A binder for this cupin domain-containing protein from Hymenobacter faces a chemically mixed site. Hydrophobic side chains lie among charged groups and stretches of polar backbone, so the binder has to cover the greasy patches while compensating for the water it strips from their neighbours.

The target sequence is: MFLHLIPTTMNNETWLTVGEGVQRQVLTYGPDLMLVKVRFATGGVGVRHQHVHAQITYVESGVFRCTVGEEAVVLRAGETFYAAPLVWHGVECLEAGVLLDSFSPMREDFV

The starting design is a minibinder of 80 residues: MEETFLDALRRILARAEGASEEEGREIRAEINELFIERGFRSENAEAVMEEIERLRELARERGGDPVLLEIAKHMSSFFP

In silico complex, binder last:
């Protein structure tokens, strides 16, 4: 594979504020997959919504109350949830921390 | 007289139809200020999604107006 070290995007260390106590940093993406880091202060909210993108969220640190469809669960470091396309989901940060969100296809509205 | 979050958003978006590229950038900056400083909260989520779709529909009616599409895209980026 002659292209395996060619970057598809530069790692951007700029944190963009996207809500009270909520910042996002787009890490790496291509058309079919995007990885994003989101950091939350305690009480920060990822507003409940839906989108066509399939999403996996991984808790890097902290504690989050997550709603996915009709299910609600508290997730801690190392745990994940999956939101299928068009499934309503949201998070509430219970203890300050970081989520890694992956999307397929990429969230074009993030770039 | 107190202006609600949604009243402020709708006032900002009233300038979107027919906006130049420069005016579109100004509108997006005002949206940033509103969402971050006043605070975009879950209670407004559905109404904001409705405004996004309204802008997309308007853009389609205008042949894919890129200024309207960029405003809609910007607003949608506040949803994780």
């Amino acid at each position: 594979m002659f292209l395996h070290l060619i970057p598809t995007t530069m790692n951007n260390e700029t944190w963009l504020t996207v809500g009270e106590g909520v910042q996002r940093q787009v890490l790496t993406y291509g058309p079919d997959l995007m990885l994003v880091k989101v950091r939350f202060a305690t009480g920060g909210v990822g507003v409940r919504h839906q989108h066509v993108h399939a999403q996996i969220t991984y808790v890097e640190s902290g504690v989050f109350r997550c709603t996915v469809g009709e299910e609600a669960v508290v997730l801690r470091a190392g745990e994940t949830f999956y939101a299928a396309p068009l499934v309503w989901h949201g998070v509430e940060c219970l203890e300050a921390g970081v989520l890694l969100d992956s999307f397929s296809p990429m969230r074009e509205d993030f770039v | 007289m107190e202006e609600t979050f949604l009243d402020a958003l709708r006032r900002i978006l009233a300038r979107a139809e027919g906006a130049s590229e420069e005016e579109g950038r100004e509108i997006r900056a005002e949206i940033n200020e509103l969402f971050i400083e006043r605070g975009f909260r879950s209670e407004n989520a559905e109404a904001v999604m409705e405004e996004i779709e309204r802008l997309r529909e308007l853009a389609r009616e205008r042949g894919g107006d890129p200024v309207l599409l960029e405003i809609a895209k910007h607003m949608s980026s506040f949803f994780p």

Every effect described here comes from comparing predicted interfaces, so structures and outcomes alike are computed rather than measured.

At the outset, binder helix 4 and the tail after it, from K73 to P80, meet target V18, R24, G46, V47, H49 and the stretch from R107 to V111. Binder I36 rests against target T17, binder F40 against target V47, and binder M49 against target H49 and W88. Each variant makes one substitution in the reference, meaning the best design up to that point.

As long as F to V at position 78 is included, the binder is predicted to underperform the reference. In helix 4, F78 lies against target V18, which the much shorter valine only grazes. Both side chains are hydrophobic, so the likely problem is lost reach and surface. F78 stays.

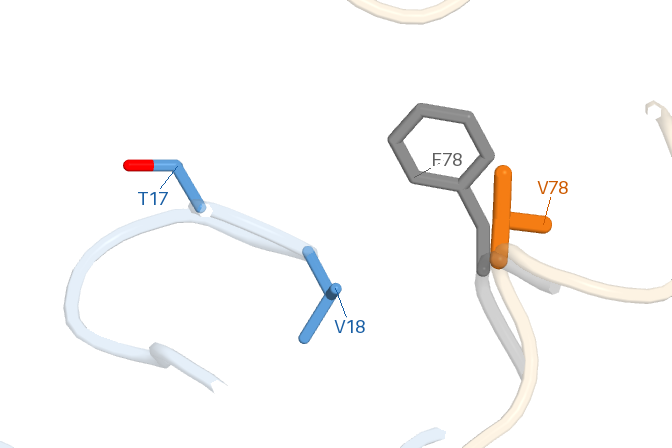
F to V at position 78 beside target T17 and V18, with the old side chain gray, the new one orange and target residues blue. Each close-up shows one of several predicted models, with close polar atoms joined by dashes; some don't hold up in repeat predictions, and the text doesn't count them.

Carrying I to V at position 36, the design is expected to bind about as well as the reference. Valine is one carbon smaller, yet from this helix 2 position it still sits against target T17. That contact seems to tolerate a little trimming, and with nothing gained, I36 remains.

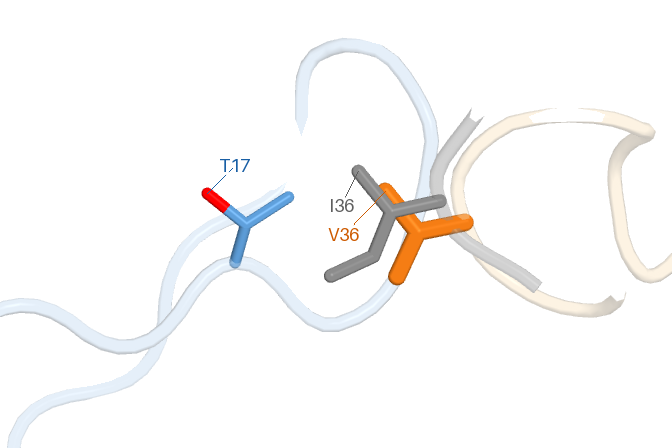
I to V at position 36, shown with target T17.

The variant with F to V at position 40 behaves in the model as a binder equivalent to the reference. This loop residue gives up most of its contact with target V47, while binder I36 reaches target V18 and binder E46 meets target W88. Either the ring contributes little or the new contacts offset its loss. The substitution is not carried forward.

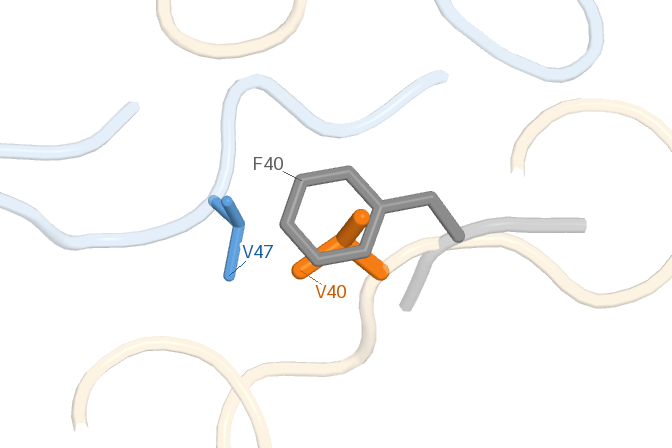
F to V at position 40, shown with target V47.

Following K to R at position 73, predicted binding is about as strong as before. The helix 4 lysine lies along target D109 and hydrogen bonds to the backbone of target V111. Arginine does the same and also bonds to the target E108 backbone, while binder E46 and M49 gain contact with target W88 and Q50, respectively. These additions bring no clear benefit, suggesting that either long, positive side chain serves. K73 is kept.

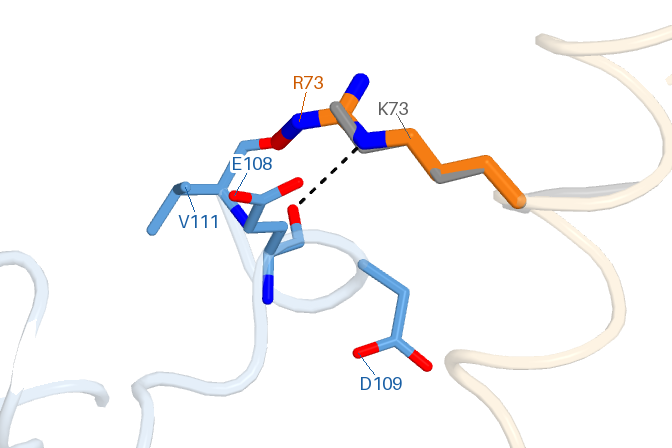
K to R at position 73, with target E108, D109 and V111.

Should N to R at position 32 be adopted, the target is predicted to be held more tightly. N32, in helix 2, has no steady target contact, whereas arginine hydrogen bonds to the backbone of target T17. Its length probably brings a donor within reach of that strand. Binder I36 also gains contact with target V18, and binder M49 with target Q50. This variant becomes the reference.

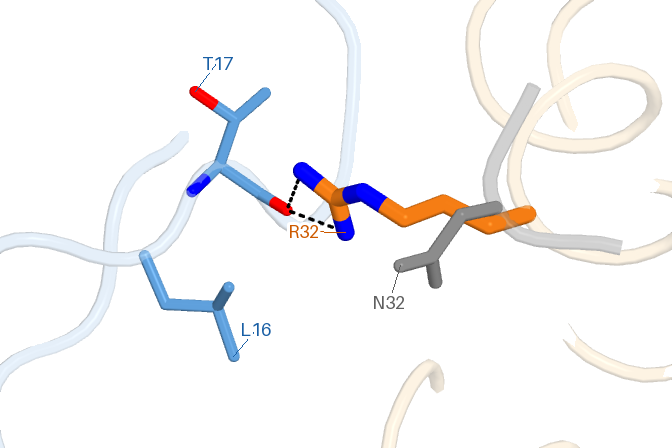
N to R at position 32, near target L16 and T17.

The binder with R to M at position 32 underperforms the new reference in the prediction. Methionine is long too, but it cannot donate the hydrogen bond to the target T17 backbone and merely brushes target L16 and T17. Length alone appears insufficient without arginine's polar, charged tip, so R32 stays.

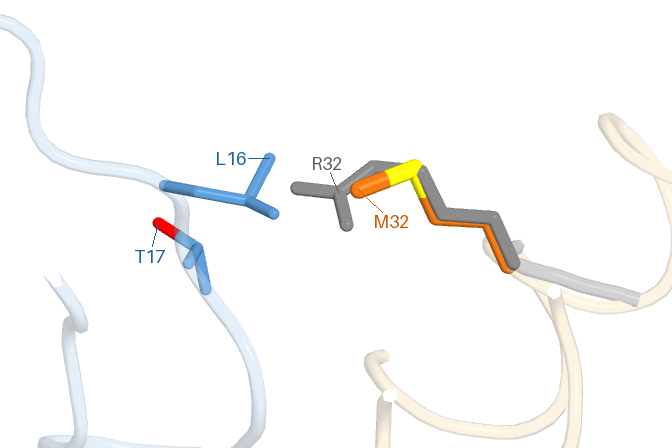
R to M at position 32, near target L16 and T17.

With S to R at position 76 included, the binder is expected to fall short of the reference. The helix 4 serine hydrogen bonds to target D109. Arginine still touches D109 but bonds instead to the target Q50 backbone, and it brings its positive charge close to target R107. Binder M49 also loses contact with target Q50 and W88. Repulsion and crowding plausibly outweigh the new bond, and S76 is retained.

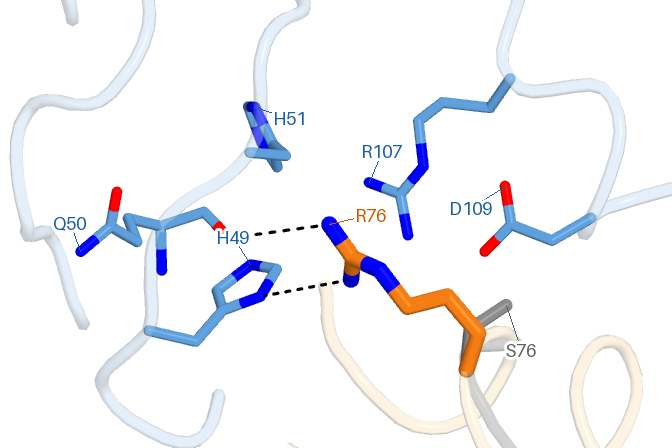
S to R at position 76, among target H49, Q50, H51, R107 and D109.

Carrying E to Y at position 46, the design is predicted to bind much like the reference. There, E46 in helix 3 rests against target W88. Although aromatic rings can pair well, tyrosine finds no steady contact with the target. Losing the W88 contact seems to cost little, and the reference is unchanged.

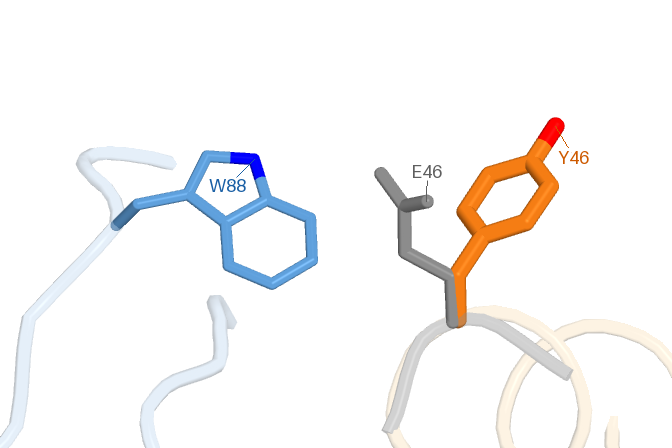
E to Y at position 46, shown with target W88.

The variant with E to A at position 46 is likewise modelled as an equivalent binder. Alanine also lets go of target W88 and finds no other partner. Since a large and a small replacement give the same result, the glutamate probably contributes little in this reference. E46 stays in place.

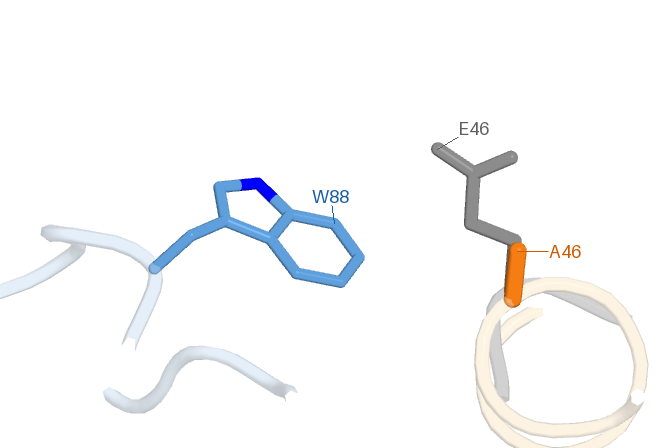
E to A at position 46, shown with target W88.

Following F to L at position 78, the binder is computed to bind more weakly. Leucine is larger than valine, yet it too makes only glancing contact with target V18. Together the two substitutions suggest that this spot needs the reach or broad face of the ring, and F78 is kept.

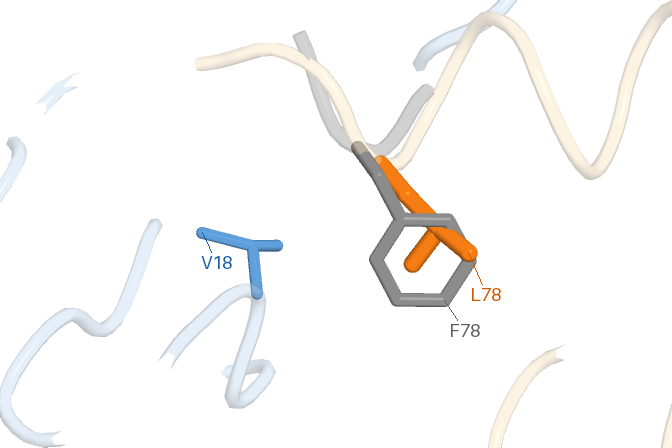
F to L at position 78, beside target V18.

Should S to V at position 42 be adopted, the predicted hold on the target weakens. In the reference, this loop serine hydrogen bonds to the backbone of target R48. Valine has no polar side-chain group and offers only a light touch on target V47, apparently a poor exchange for that bond. The variant is set aside.

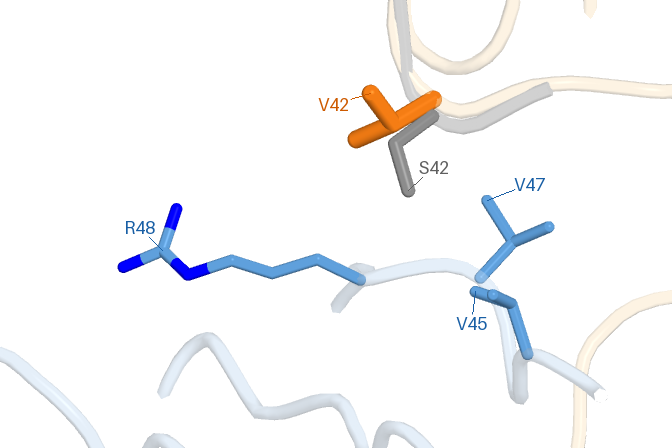
S to V at position 42, with target V45, V47 and R48.

The binder with S to N at position 42 is predicted to outbind the reference. Asparagine hydrogen bonds to the target R48 backbone just as serine does, so the contacts alone do not explain the gain. The longer amide may make the bond with more comfortable geometry. The reference now carries both R32 and N42.

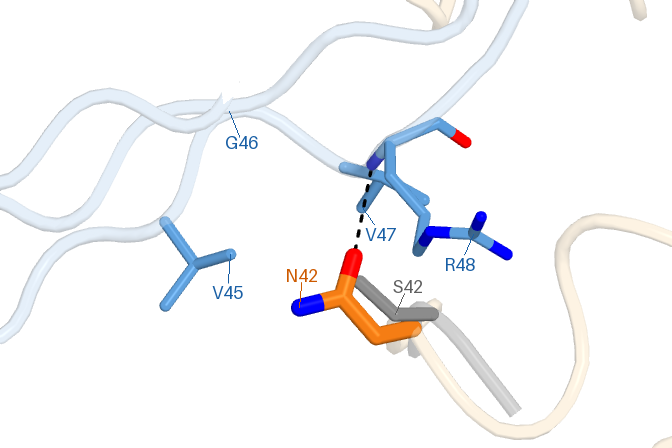
S to N at position 42, with target V45, G46, V47 and R48.

As long as F to P at position 40 is included, the binder is expected to outbind the reference. Proline hardly touches target V47, where the ring rested, but binder E46 now forms a salt bridge with target R48. Binder P80 shifts from target G46 to V38 and loses its backbone hydrogen bond to target R107. Proline restricts the backbone, so it may shape the loop in a way that seats the binder better. Valine brought no gain here in an earlier reference, which hints that removing the ring is not enough. P40 joins R32 and N42 in the reference.

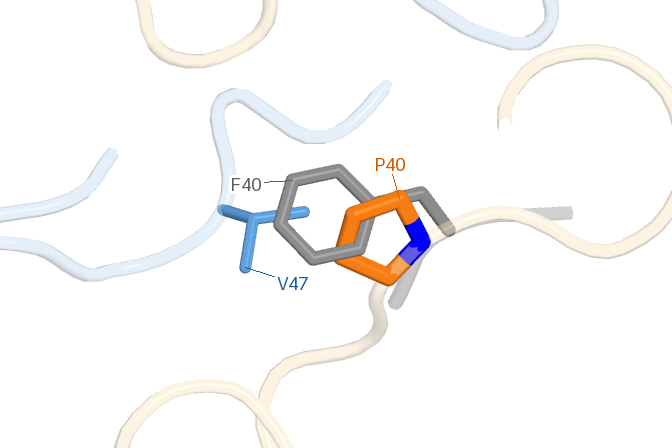
F to P at position 40, beside target V47.

The variant with N to S at position 42 behaves in the model as a severely compromised binder. N42 now lies against target R48 as well as bonding to its backbone. Serine does neither and only skims target V47, and binder A45 loses its contact with R48 too. Serine could make the bond before P40 arrived, so the proline loop may depend more on asparagine's reach. N42 stays.

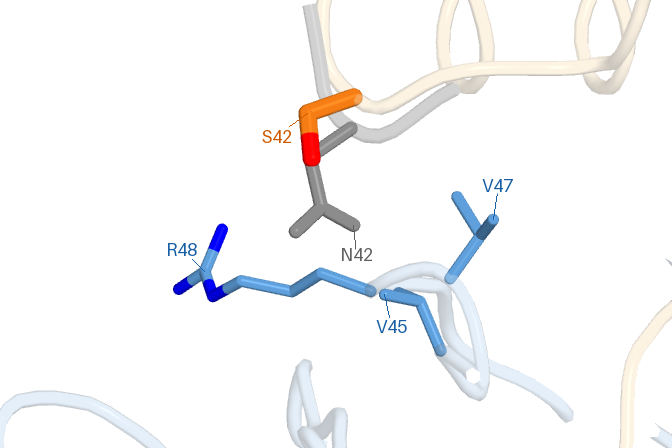
N to S at position 42, with target V45, V47 and R48.

Following R to W at position 41, predicted binding is far weaker. Tryptophan settles against target V47, which the loop arginine scarcely reaches, and binder I36, P40 and N42 gain contacts with target G19, V45 and V47, respectively. However, binder N42 and A45 no longer lie against target R48, and the salt bridge from binder E46 disappears. The bulky ring seems to draw the loop away from more valuable interactions. R41 is retained.

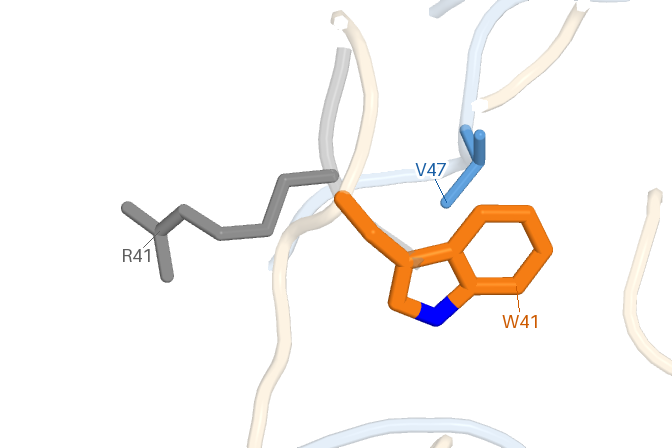
R to W at position 41, beside target V47.

Should F to Y at position 79 be adopted, the target is expected to be held about equally tightly. In the binder's tail, either ring lies against target V47 and H49, and the backbone hydrogen bond to target R107 persists. The added hydroxyl appears to be tolerated without finding a use, so F79 remains.

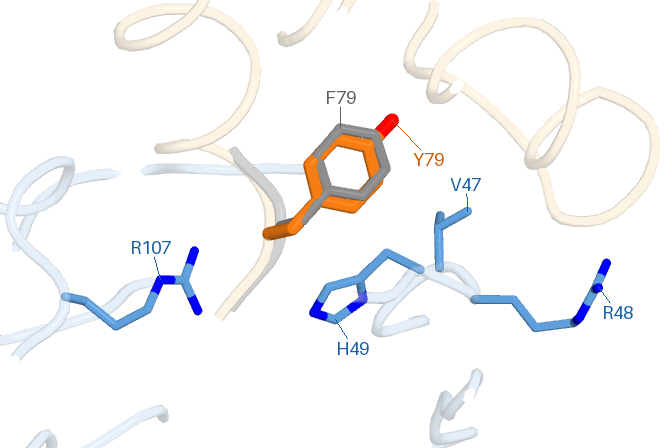
F to Y at position 79, among target V47, R48, H49 and R107.

The binder with N to Y at position 42 is predicted to underperform the reference by a wide margin. Tyrosine keeps contact with target R48, and binder E46 also comes to lie against that residue, but the hydrogen bond to its backbone is gone. Every substitution that loses this bond fares worse, suggesting that surface contact cannot replace it. N42 is kept.

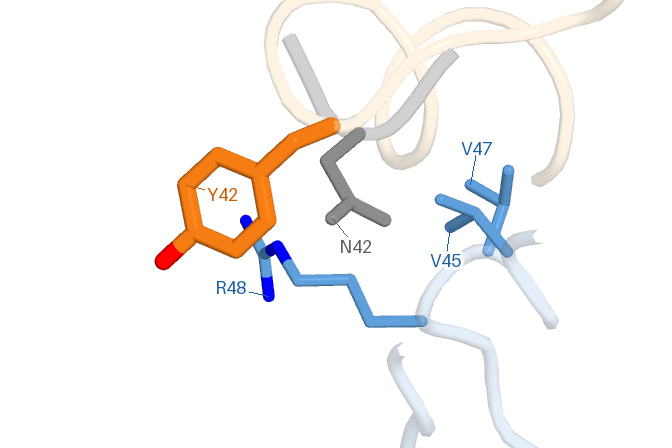
N to Y at position 42, with target V45, V47 and R48.

With I to E at position 36 included, the binder is computed to bind less well than the reference. I36 covers target T17 and V18, whereas glutamate only grazes T17. A carboxylate is costly to remove from water and probably turns away from this largely nonpolar patch, where valine was tolerated. I36 stays.

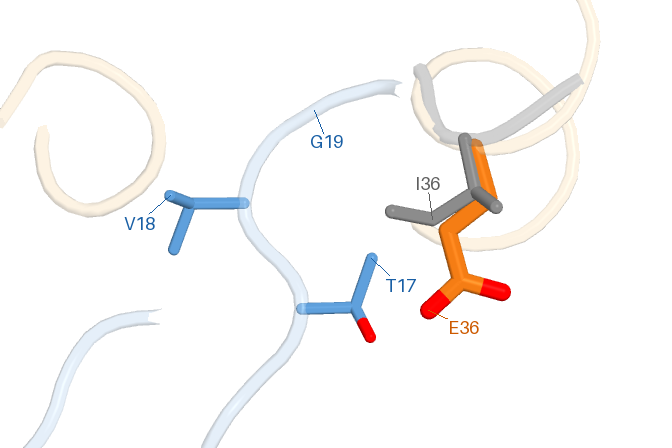
I to E at position 36, with target T17, V18 and G19.

The best design overall combines N to R at position 32, F to P at position 40 and S to N at position 42. It is predicted to bind far better than the starting design, and its interface is modelled with confidence.

Its sequence is: MEETFLDALRRILARAEGASEEEGREIRAEIRELFIERGPRNENAEAVMEEIERLRELARERGGDPVLLEIAKHMSSFFP

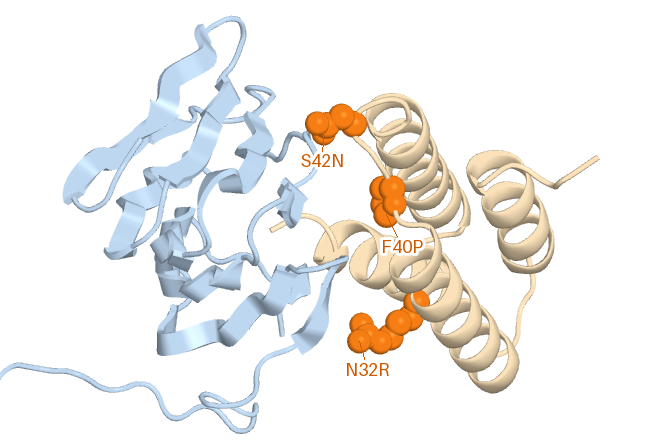
The whole final complex, with the target pale blue, the binder pale orange and the side chains that differ from the start as orange spheres.

The predictions favor a binder that reaches the target's backbone with polar side chains of suitable length: arginine at position 32 for target T17, and asparagine at position 42 for target R48. They also favor proline at position 40, with which binder N42, A45 and E46 gather around R48. Nonpolar cover for target T17 and V18 comes from isoleucine at position 36, where valine also served early on, and phenylalanine at position 78. Either phenylalanine or tyrosine at position 79 suits target V47 and H49. Near target D109, the preference is for serine at position 76 and lysine or arginine at position 73.

The choices predicted to weaken binding are smaller aliphatic residues at position 78, glutamate at 36, methionine at 32, arginine at 76 close to target R107, tryptophan at 41, and any residue at 42 that gives up the backbone bond. On this target, added contact appears to be a poor trade if it loosens the hold on R48.